The target was the bacterial transcriptional regulatory protein DegU.

Target sequence: MEKLPQKPPEELILTGLVDTLELLVAQAQAYERALPLDNYPARAAVAMLGELARQALSEARDVAARVTPSTPAAHPFSPREYQVLTLVAQGLTNREIAYRLGISDRTVQFHINMIFNKTGAQSRTEAVAMALSRRWLEVET

Starting antibody Fv, numbered sequentially along each chain: VH: QVQLVQSGAEVKKPGASVKVSCKASGYGSTMILIHWVRQAPGQGLEWMGYIFADDGDIKYNEKFKGKATMTSDTSASTAYMELSSLRSDDTAVYYCARFDLDEGSGMDYWGQGTTVTVSS VL: DIVMTQSPSTLSASVGDRVTITCKASQSVDDWLAWYQQKPGKAPKLLISDADTLQSGVPSRFSGSGSGTEFTLTISSLQPDDFATYFCQQLKKVPFTFGQGTKLEIK

This is the structural model for those sequences.
């Protein structure tokens, strides 16, 4: 058994699109918080990009809802918990995850606590190992 | 400023059901984590569960599984909790509260409470 | 479930007193602890988040300390507005349990 089963092409494309758009929205929010209030051109550009990204994300989610078949959850994690766990598995710190997702370190730790609640793990390393062994988390090559 | 406005008081007979609403207003209604807390007359606070409005993640206190059903309508910025098969010991004030993950660990905005009275 | 035990259950004090309320968890909650104030007929109000972080608009006479399993709420000089019931809540592990409450009464 050298290869994992592959998802349908449409599902992979939609998942990738939604993930990319979510990241784009998060980055626009992070820049909006970080830009000086008197940098009007940059703030206007970020606001416009953020609005376009939110509109595109809404449309992508609508399409995904119509196309995605009803399937049982492969894992017990919420979408945000899964994002956090994936980044933990990549070796990112809470601060790096927080920056990537446009949220606070504290919010990252909250999601990690919920992952521990759901897995019974007592450490980040244990949580990742359990998720990989149960095939809740997949490593792409 | 975020505000949570709950539906009005309800008087119900045993066996009925009730649906309490909690509407959030103000900026930042995305990524809302709404908790439900009950307080029986003269008693302390009891955590019932939470719902993430943006992805539908729900956790119940096991004590209230089967009694409470939490839902949300993201387009209306409203969370709901339905209590089924009401009994007299379900008489309490029911609060919704927002847990803003970006502002620290605590429920910083509370609804005004909804009194549910169950009597024959 | 993590059991949160507050002490004392009732506390009588005079204006100007230093008051300390203790909250003990049955297992570590790190600093995932909040303190609330509740007056009769009102929703609870968040005073302290993250065990020791004072919320905006809360008077500086309130302070929180502790980590792990033992936590304290201190009111350095009690004011008439402070007579209320106080609750701790852990936010580490579902269910997010409250302490049973401490009623602070005027002497």
């Amino acid at each position: 058994m050298e290869k994992l089963p592959q998802k349908p092409p449409e599902e992979l494309i939609l998942t990738g699109l939604v993930d990319t758009l979510e990241l784009l929205v998060a980055q626009a929010q992070a820049y909006e918080r970080a830009l000086p209030l008197d940098n009007y051109p940059a703030r206007a550009a970020v606001a416009m990009l953020g609005e376009l990204a939110r509109q595109a994300l809404s449309e992508a989610r609508d399409v995904a809802a119509r196309v995605t078949p009803s399937t049982p959850a492969a894992h017990p994690f919420s979408p945000r918990e899964y994002q956090v766990l994936t980044l933990v598995a990549q070796g990112l710190t809470n601060r790096e995850i927080a920056y990537r997702l446009g949220i606070s370190d504290r919010t990252v730790q909250f999601h990690i606590n919920m992952i521990f609640n759901k897995t019974g793990a007592q450490s980040r390393t244990e949580a990742v190992a359990m998720a990989l062994s149960r095939r809740w988390l997949e490593v792409e090559t | 400023q975020v505000q949570l406005v709950q539906s009005g008081a309800e008087v119900k007979k045993p066996g009925a059901s009730v649906k309490v609403s909690c509407k959030a207003s103000g900026y930042g209604s995305t990524m809302i984590l709404i908790h439900w807390v009950r307080q029986a007359p003269g008693q302390g606070l009891e955590w019932m569960g939470y719902i993430f409005a943006d992805d539908g993640d729900i956790k119940y206190n096991e004590k209230f599984k089967g009694k409470a059903t939490m839902t949300s309508d993201t387009s209306a910025s409203t969370a709901y909790m339905e209590l089924s098969s009401l009994r007299s010991d379900d008489t309490a004030v029911y609060y919704c509260a927002r847990f803003d993950l970006d502002e620290g660990s605590g429920m910083d905005y509370w609804g005004q409470g909804t009194t549910v009275t169950v009597s024959s | 479930d993590i059991v949160m035990t507050q002490s004392p259950s009732t506390l009588s004090a005079s204006v100007g007193d230093r008051v300390t309320i203790t909250c003990k968890a049955s297992q570590s909650v790190d600093d995932w602890l909040a303190w609330y104030q509740q007056k009769p007929g009102k929703a609870p109000k968040l005073l302290i988040s993250d065990a020791d972080t004072l919320q905006s608009g809360v008077p500086s006479r309130f302070s929180g300390s502790g980590s792990g399993t033992e936590f304290t709420l201190t009111i350095s000089s009690l004011q008439p507005d402070d007579f209320a019931t106080y609750f701790c809540q852990q936010l580490k592990k579902v269910p997010f349990t409250f302490g049973q409450g401490t009623k602070l009464e005027i002497k």

Every structure and effect on binding described here was computed, not measured in an experiment.

Trial 1 combined L to Y at heavy-chain position 101 with F to L at light-chain position 96, and ranked far worse than the starting baseline. Heavy-chain L101 had rested against target T107 and F110, and light-chain F96 against target F110 and M114. The variant could not be placed reliably on DegU, so no new contacts explained the loss.

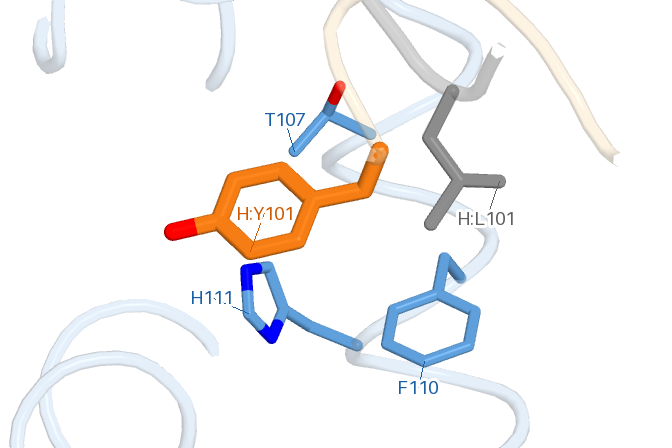
L to Y at heavy-chain position 101 near target T107, F110 and H111, with the old side chain gray, the new one orange and target residues blue. Each close-up shows one of several predicted models, with close polar atoms joined by dashes; the text goes by what most predictions agree on, which may be fewer bonds.

Trial 2, D to Y at light-chain position 50, was predicted to be harmful. A salt bridge with target R106 gave way to simple packing, and light-chain D31 and W32 each lost a contact with that arginine. R106 appeared to prefer an acidic partner here.

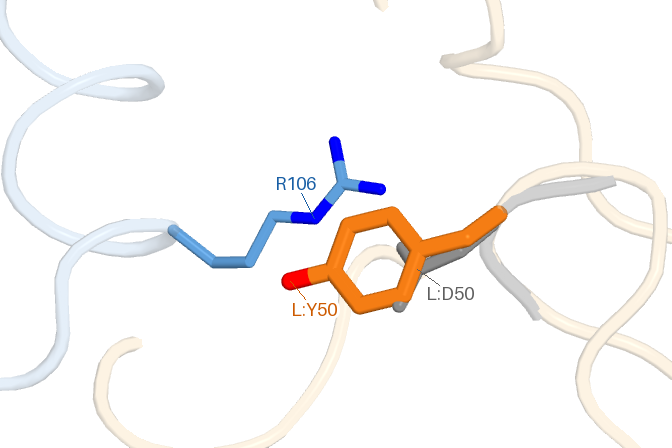
D to Y at light-chain position 50, with target R106.

Trial 3 substituted K to R at light-chain position 93 and ranked about the same, so it was not kept. Arginine lay more fully against target N117, and light-chain V94 reached target M114, but contacts lost at target P79 and R106 may have offset this.

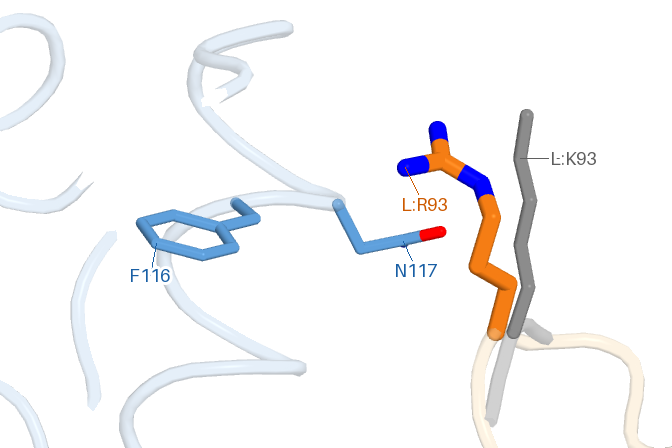
K to R at light-chain position 93, with target F116 and N117.

Trial 4 brought together F to D at heavy-chain position 52, D to E at heavy-chain position 54 and V to L at light-chain position 94. It ranked better and became the baseline. Heavy-chain position 52 gave up target F110 and H111, while the longer acid at 54 formed a salt bridge with target R80. Light-chain L94 kept its backbone hydrogen bond to target N117 and added packing against that residue and M114. Heavy-chain K59 also paired with target E81. No single substitution could be credited.

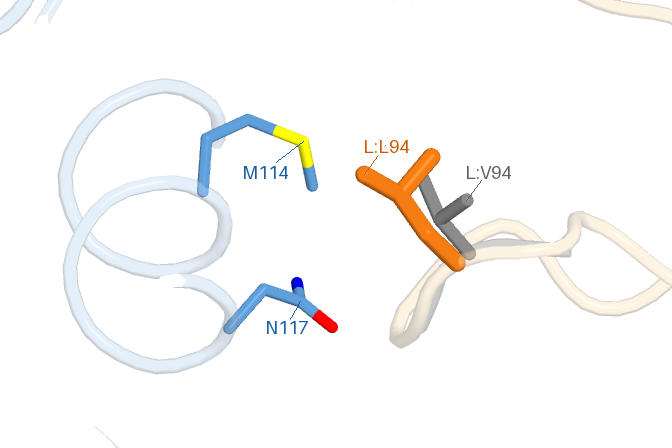
V to L at light-chain position 94, with target M114 and N117.

Trial 5, M to E at heavy-chain position 31, was predicted to be helpful and was carried forward. Methionine had made no consistent contact. Glutamate formed a salt bridge with target R80, hydrogen-bonded to H111 and lay along I103 and T107, suggesting that both its charge and its reach suited this patch.

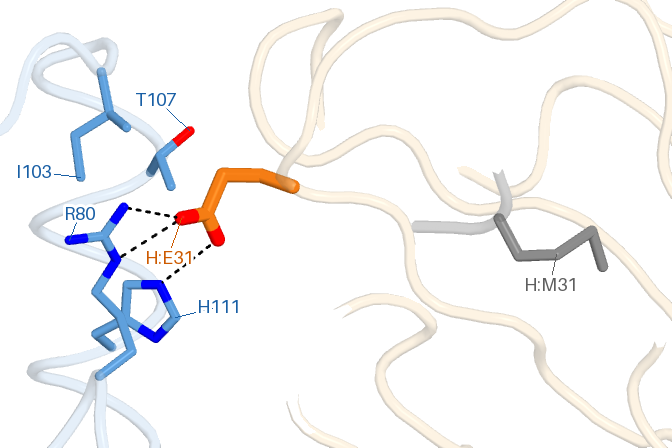
M to E at heavy-chain position 31, with target R80, I103, T107 and H111.

In trial 6, Y to F at heavy-chain position 50 was predicted to be harmless but was not adopted. Both rings met target F110, and phenylalanine also touched M114. The hydroxyl seemed dispensable.

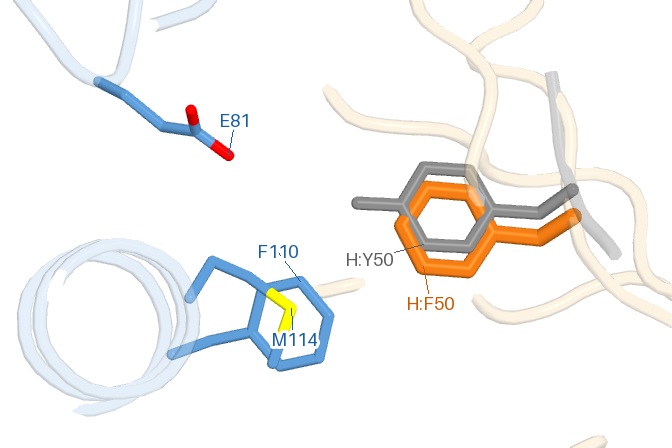
Y to F at heavy-chain position 50, with target E81, F110 and M114.

Trial 7, L to T at heavy-chain position 33, ranked worse. Leucine had leaned on target F110, which the shorter, more polar threonine apparently could not cover. Heavy-chain S105 also lost its hydrogen bond to target R106.

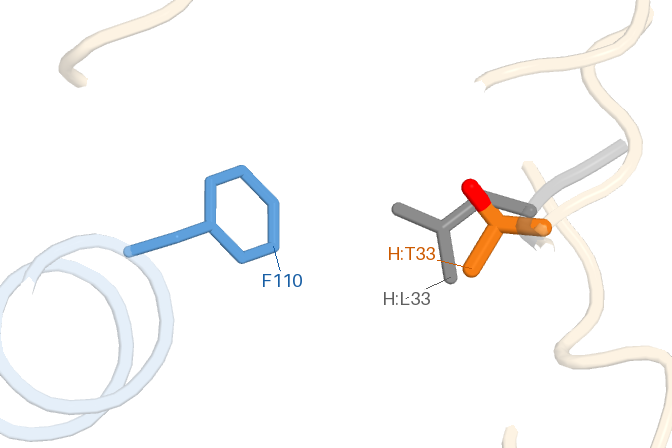
L to T at heavy-chain position 33, with target F110.

Trial 8 paired L to I at light-chain position 91 with K to L at light-chain position 92. The pair ranked better and joined the baseline. Position 91 only grazed target F110 either way. L92 kept the backbone hydrogen bond to target N117 and restored packing against N113, which lysine had made at the start but since lost. That was a plausible source of the gain, though neither substitution was tested alone.

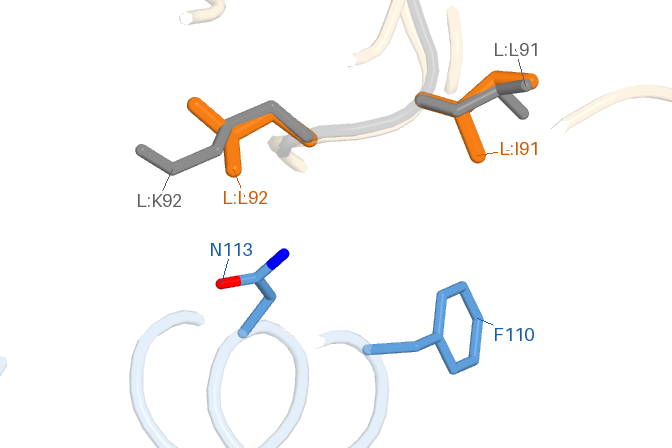
L to I at light-chain position 91 and K to L at 92, with target F110 and N113.

Trial 9 combined L to W at heavy-chain position 101 with L to I at light-chain position 92, and was predicted to be very harmful. Isoleucine preserved leucine's contacts. Tryptophan spread onto target R80 and H111 and lost the backbone hydrogen bond to T107. The antibody shifted, and heavy-chain E31 lost its contacts with target R80, I103 and T107. The large ring probably crowded that glutamate out.

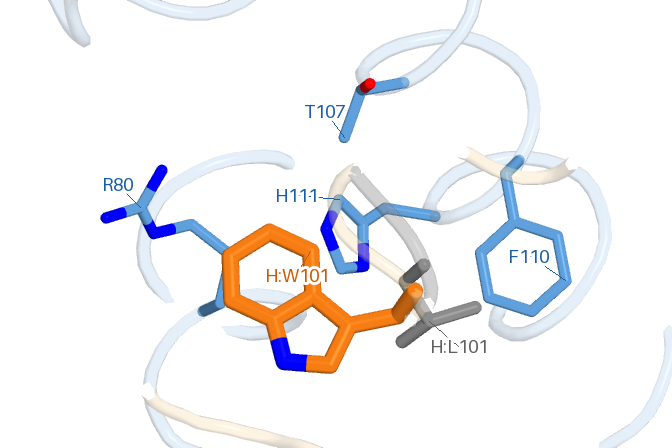
L to W at heavy-chain position 101, with target R80, T107, F110 and H111.

Trial 10, F to M at heavy-chain position 99, ranked better and was retained. Methionine gave up the ring's contact with target F110. Elsewhere, heavy-chain D102 gained a backbone hydrogen bond to target T107, while heavy-chain K59 and S105 lost contacts with target K118 and R106. The loop may have settled more comfortably, but the contacts did not clearly explain the gain.

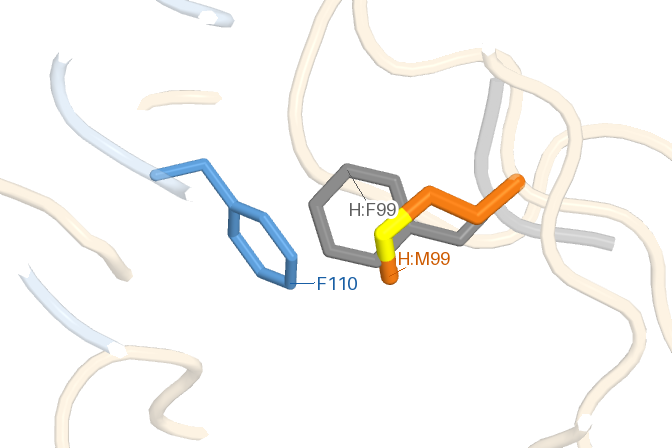
F to M at heavy-chain position 99, with target F110.

Trial 11 made three light-chain substitutions: D to F at position 31, L to F at position 92 and L to V at position 94. The result ranked far worse. F31 lost the salt bridge and backbone hydrogen bond to target R106, and V94 lost the packing against target M114 and N117. F92 kept leucine's contacts, making the other two the likelier causes.

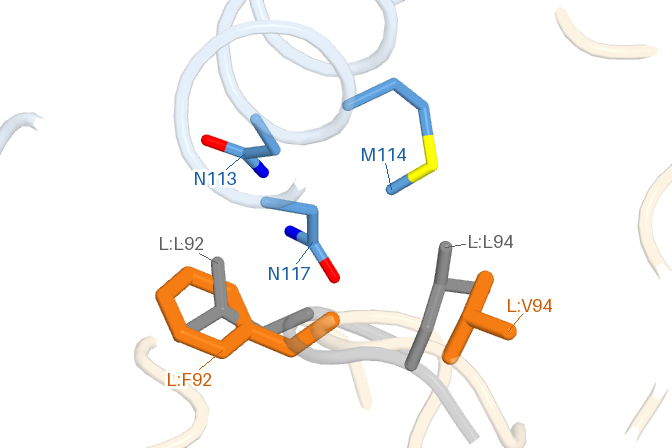
L to F at light-chain position 92 and L to V at 94, with target N113, M114 and N117.

Trial 12, E to K at heavy-chain position 103, was predicted to be harmless and left the baseline unchanged. Neither residue engaged DegU consistently, which probably explained why a charge reversal was tolerated.

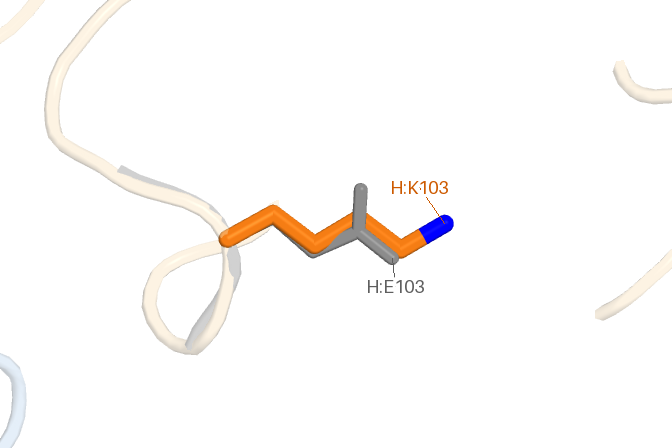
E to K at heavy-chain position 103, with no target residue close enough to draw.

Trial 13 combined L to Y at heavy-chain position 33, D to T at heavy-chain position 102 and W to S at light-chain position 32. Together they were predicted to be very harmful. Tyrosine still met target F110, but threonine lost the hydrogen bonds to target S104 and T107, and serine abandoned tryptophan's packing across target R106, Q109 and F110. Heavy-chain E31 also exchanged its bonds to target R80 and H111 for bonds to S104 and T107. Any of these changes could have contributed.

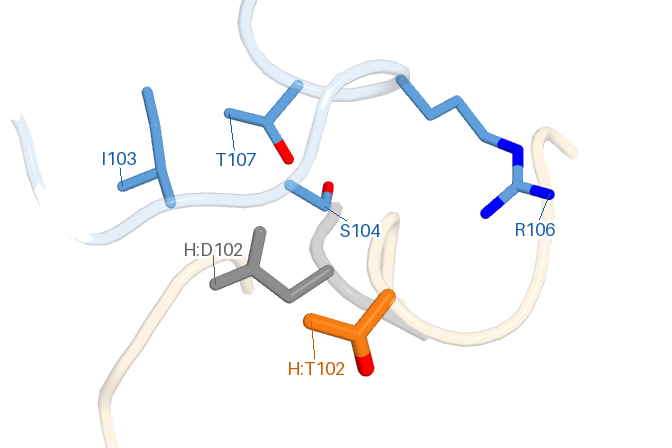
D to T at heavy-chain position 102, with target I103, S104, R106 and T107.

In trial 14, D to S at light-chain position 52 ranked about level with the baseline and was not kept. Neither side chain had a stable target partner, so there was apparently little to lose.

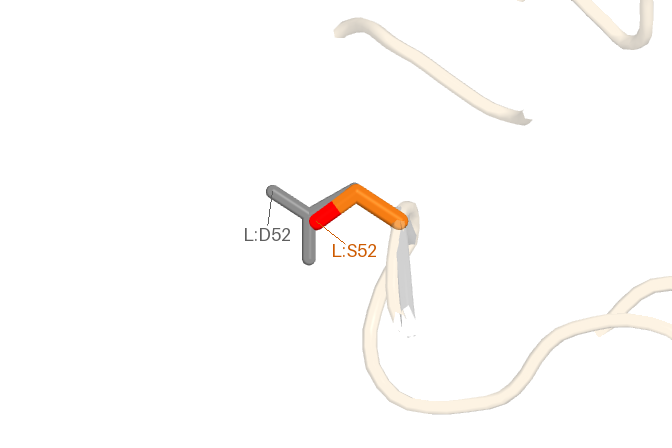
D to S at light-chain position 52, with no target residue close enough to draw.

Trial 15, W to E at light-chain position 32, ranked far worse. Tryptophan had spanned target R106, Q109 and F110, whereas glutamate merely brushed R106 and N113. Heavy-chain E31 and D102 and light-chain D31 also lost contacts. Even beside an arginine, this position seemed to need a broad ring more than a negative charge.

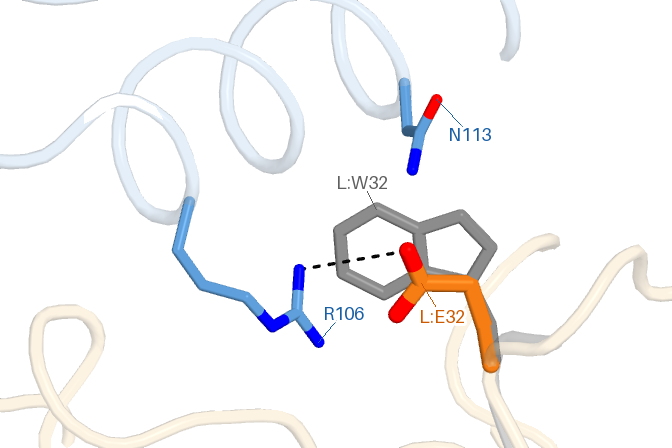
W to E at light-chain position 32, with target R106 and N113.

Trial 16 restored two starting residues, E to M at heavy-chain position 31 and L to V at light-chain position 94, and was predicted to be harmful. Methionine lay against target R80, I103 and T107 but lacked the salt bridge and the hydrogen bond to H111. Valine lost the packing against target M114 and N117. The result agreed with trial 5, without isolating position 94.

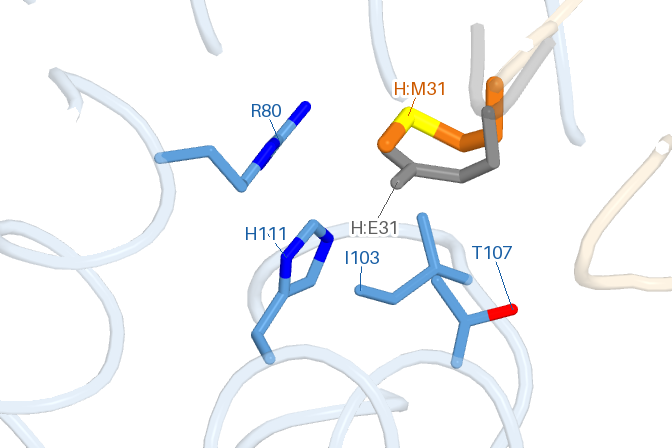
E to M at heavy-chain position 31, with target R80, I103, T107 and H111.

Trial 17 joined D to N at heavy-chain position 102, W to Q at light-chain position 32 and K to S at light-chain position 93. It ranked far worse. Asparagine kept side-chain hydrogen bonds to target S104 and T107, though it lost the I103 contact and the backbone bond to T107. Serine gained a hydrogen bond to target N117. Glutamine only skimmed target R106, so, given trial 15, losing tryptophan was the likeliest cause.

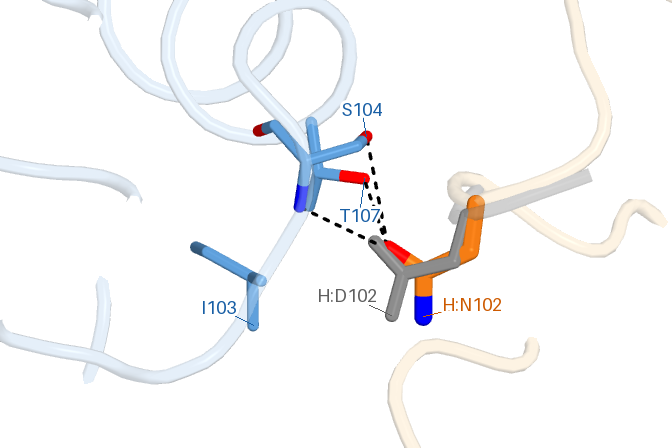
D to N at heavy-chain position 102, with target I103, S104 and T107.

The best design was the baseline set in trial 10, which ranked far better than the start and had a confidently predicted interface. It carried heavy-chain E31, D52, E54 and M99, and light-chain I91, L92 and L94.

Final design: VH: QVQLVQSGAEVKKPGASVKVSCKASGYGSTEILIHWVRQAPGQGLEWMGYIDAEDGDIKYNEKFKGKATMTSDTSASTAYMELSSLRSDDTAVYYCARMDLDEGSGMDYWGQGTTVTVSS VL: DIVMTQSPSTLSASVGDRVTITCKASQSVDDWLAWYQQKPGKAPKLLISDADTLQSGVPSRFSGSGSGTEFTLTISSLQPDDFATYFCQQILKLPFTFGQGTKLEIK

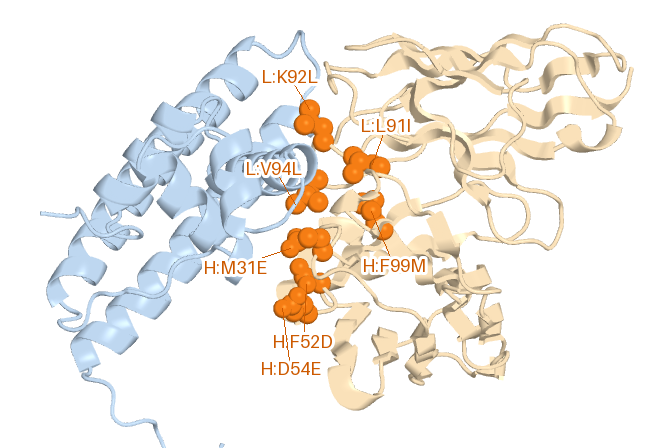
The final complex, with DegU pale blue, the antibody pale orange and the substituted side chains as orange spheres.

Overall, the predictions favored nonpolar cover over target F110 and M114, flanked by acids facing the target's arginines. Light-chain W32 was the best-supported anchor, with heavy-chain L33, L101 and a ring at position 50, plus light-chain F96, surrounding target F110. Leucines at light-chain positions 92 and 94 appeared to suit target N113, M114 and N117, although they were only tested in combinations. The favored acids were heavy-chain E31 for target R80 and H111, and light-chain D50 for target R106. Less directly supported were light-chain D31, also at R106, and heavy-chain D102 at target S104 and T107. The predictions argued against replacing light-chain W32 with a smaller polar residue, shortening heavy-chain L33, removing those acids and, probably, placing a large aromatic at heavy-chain position 101.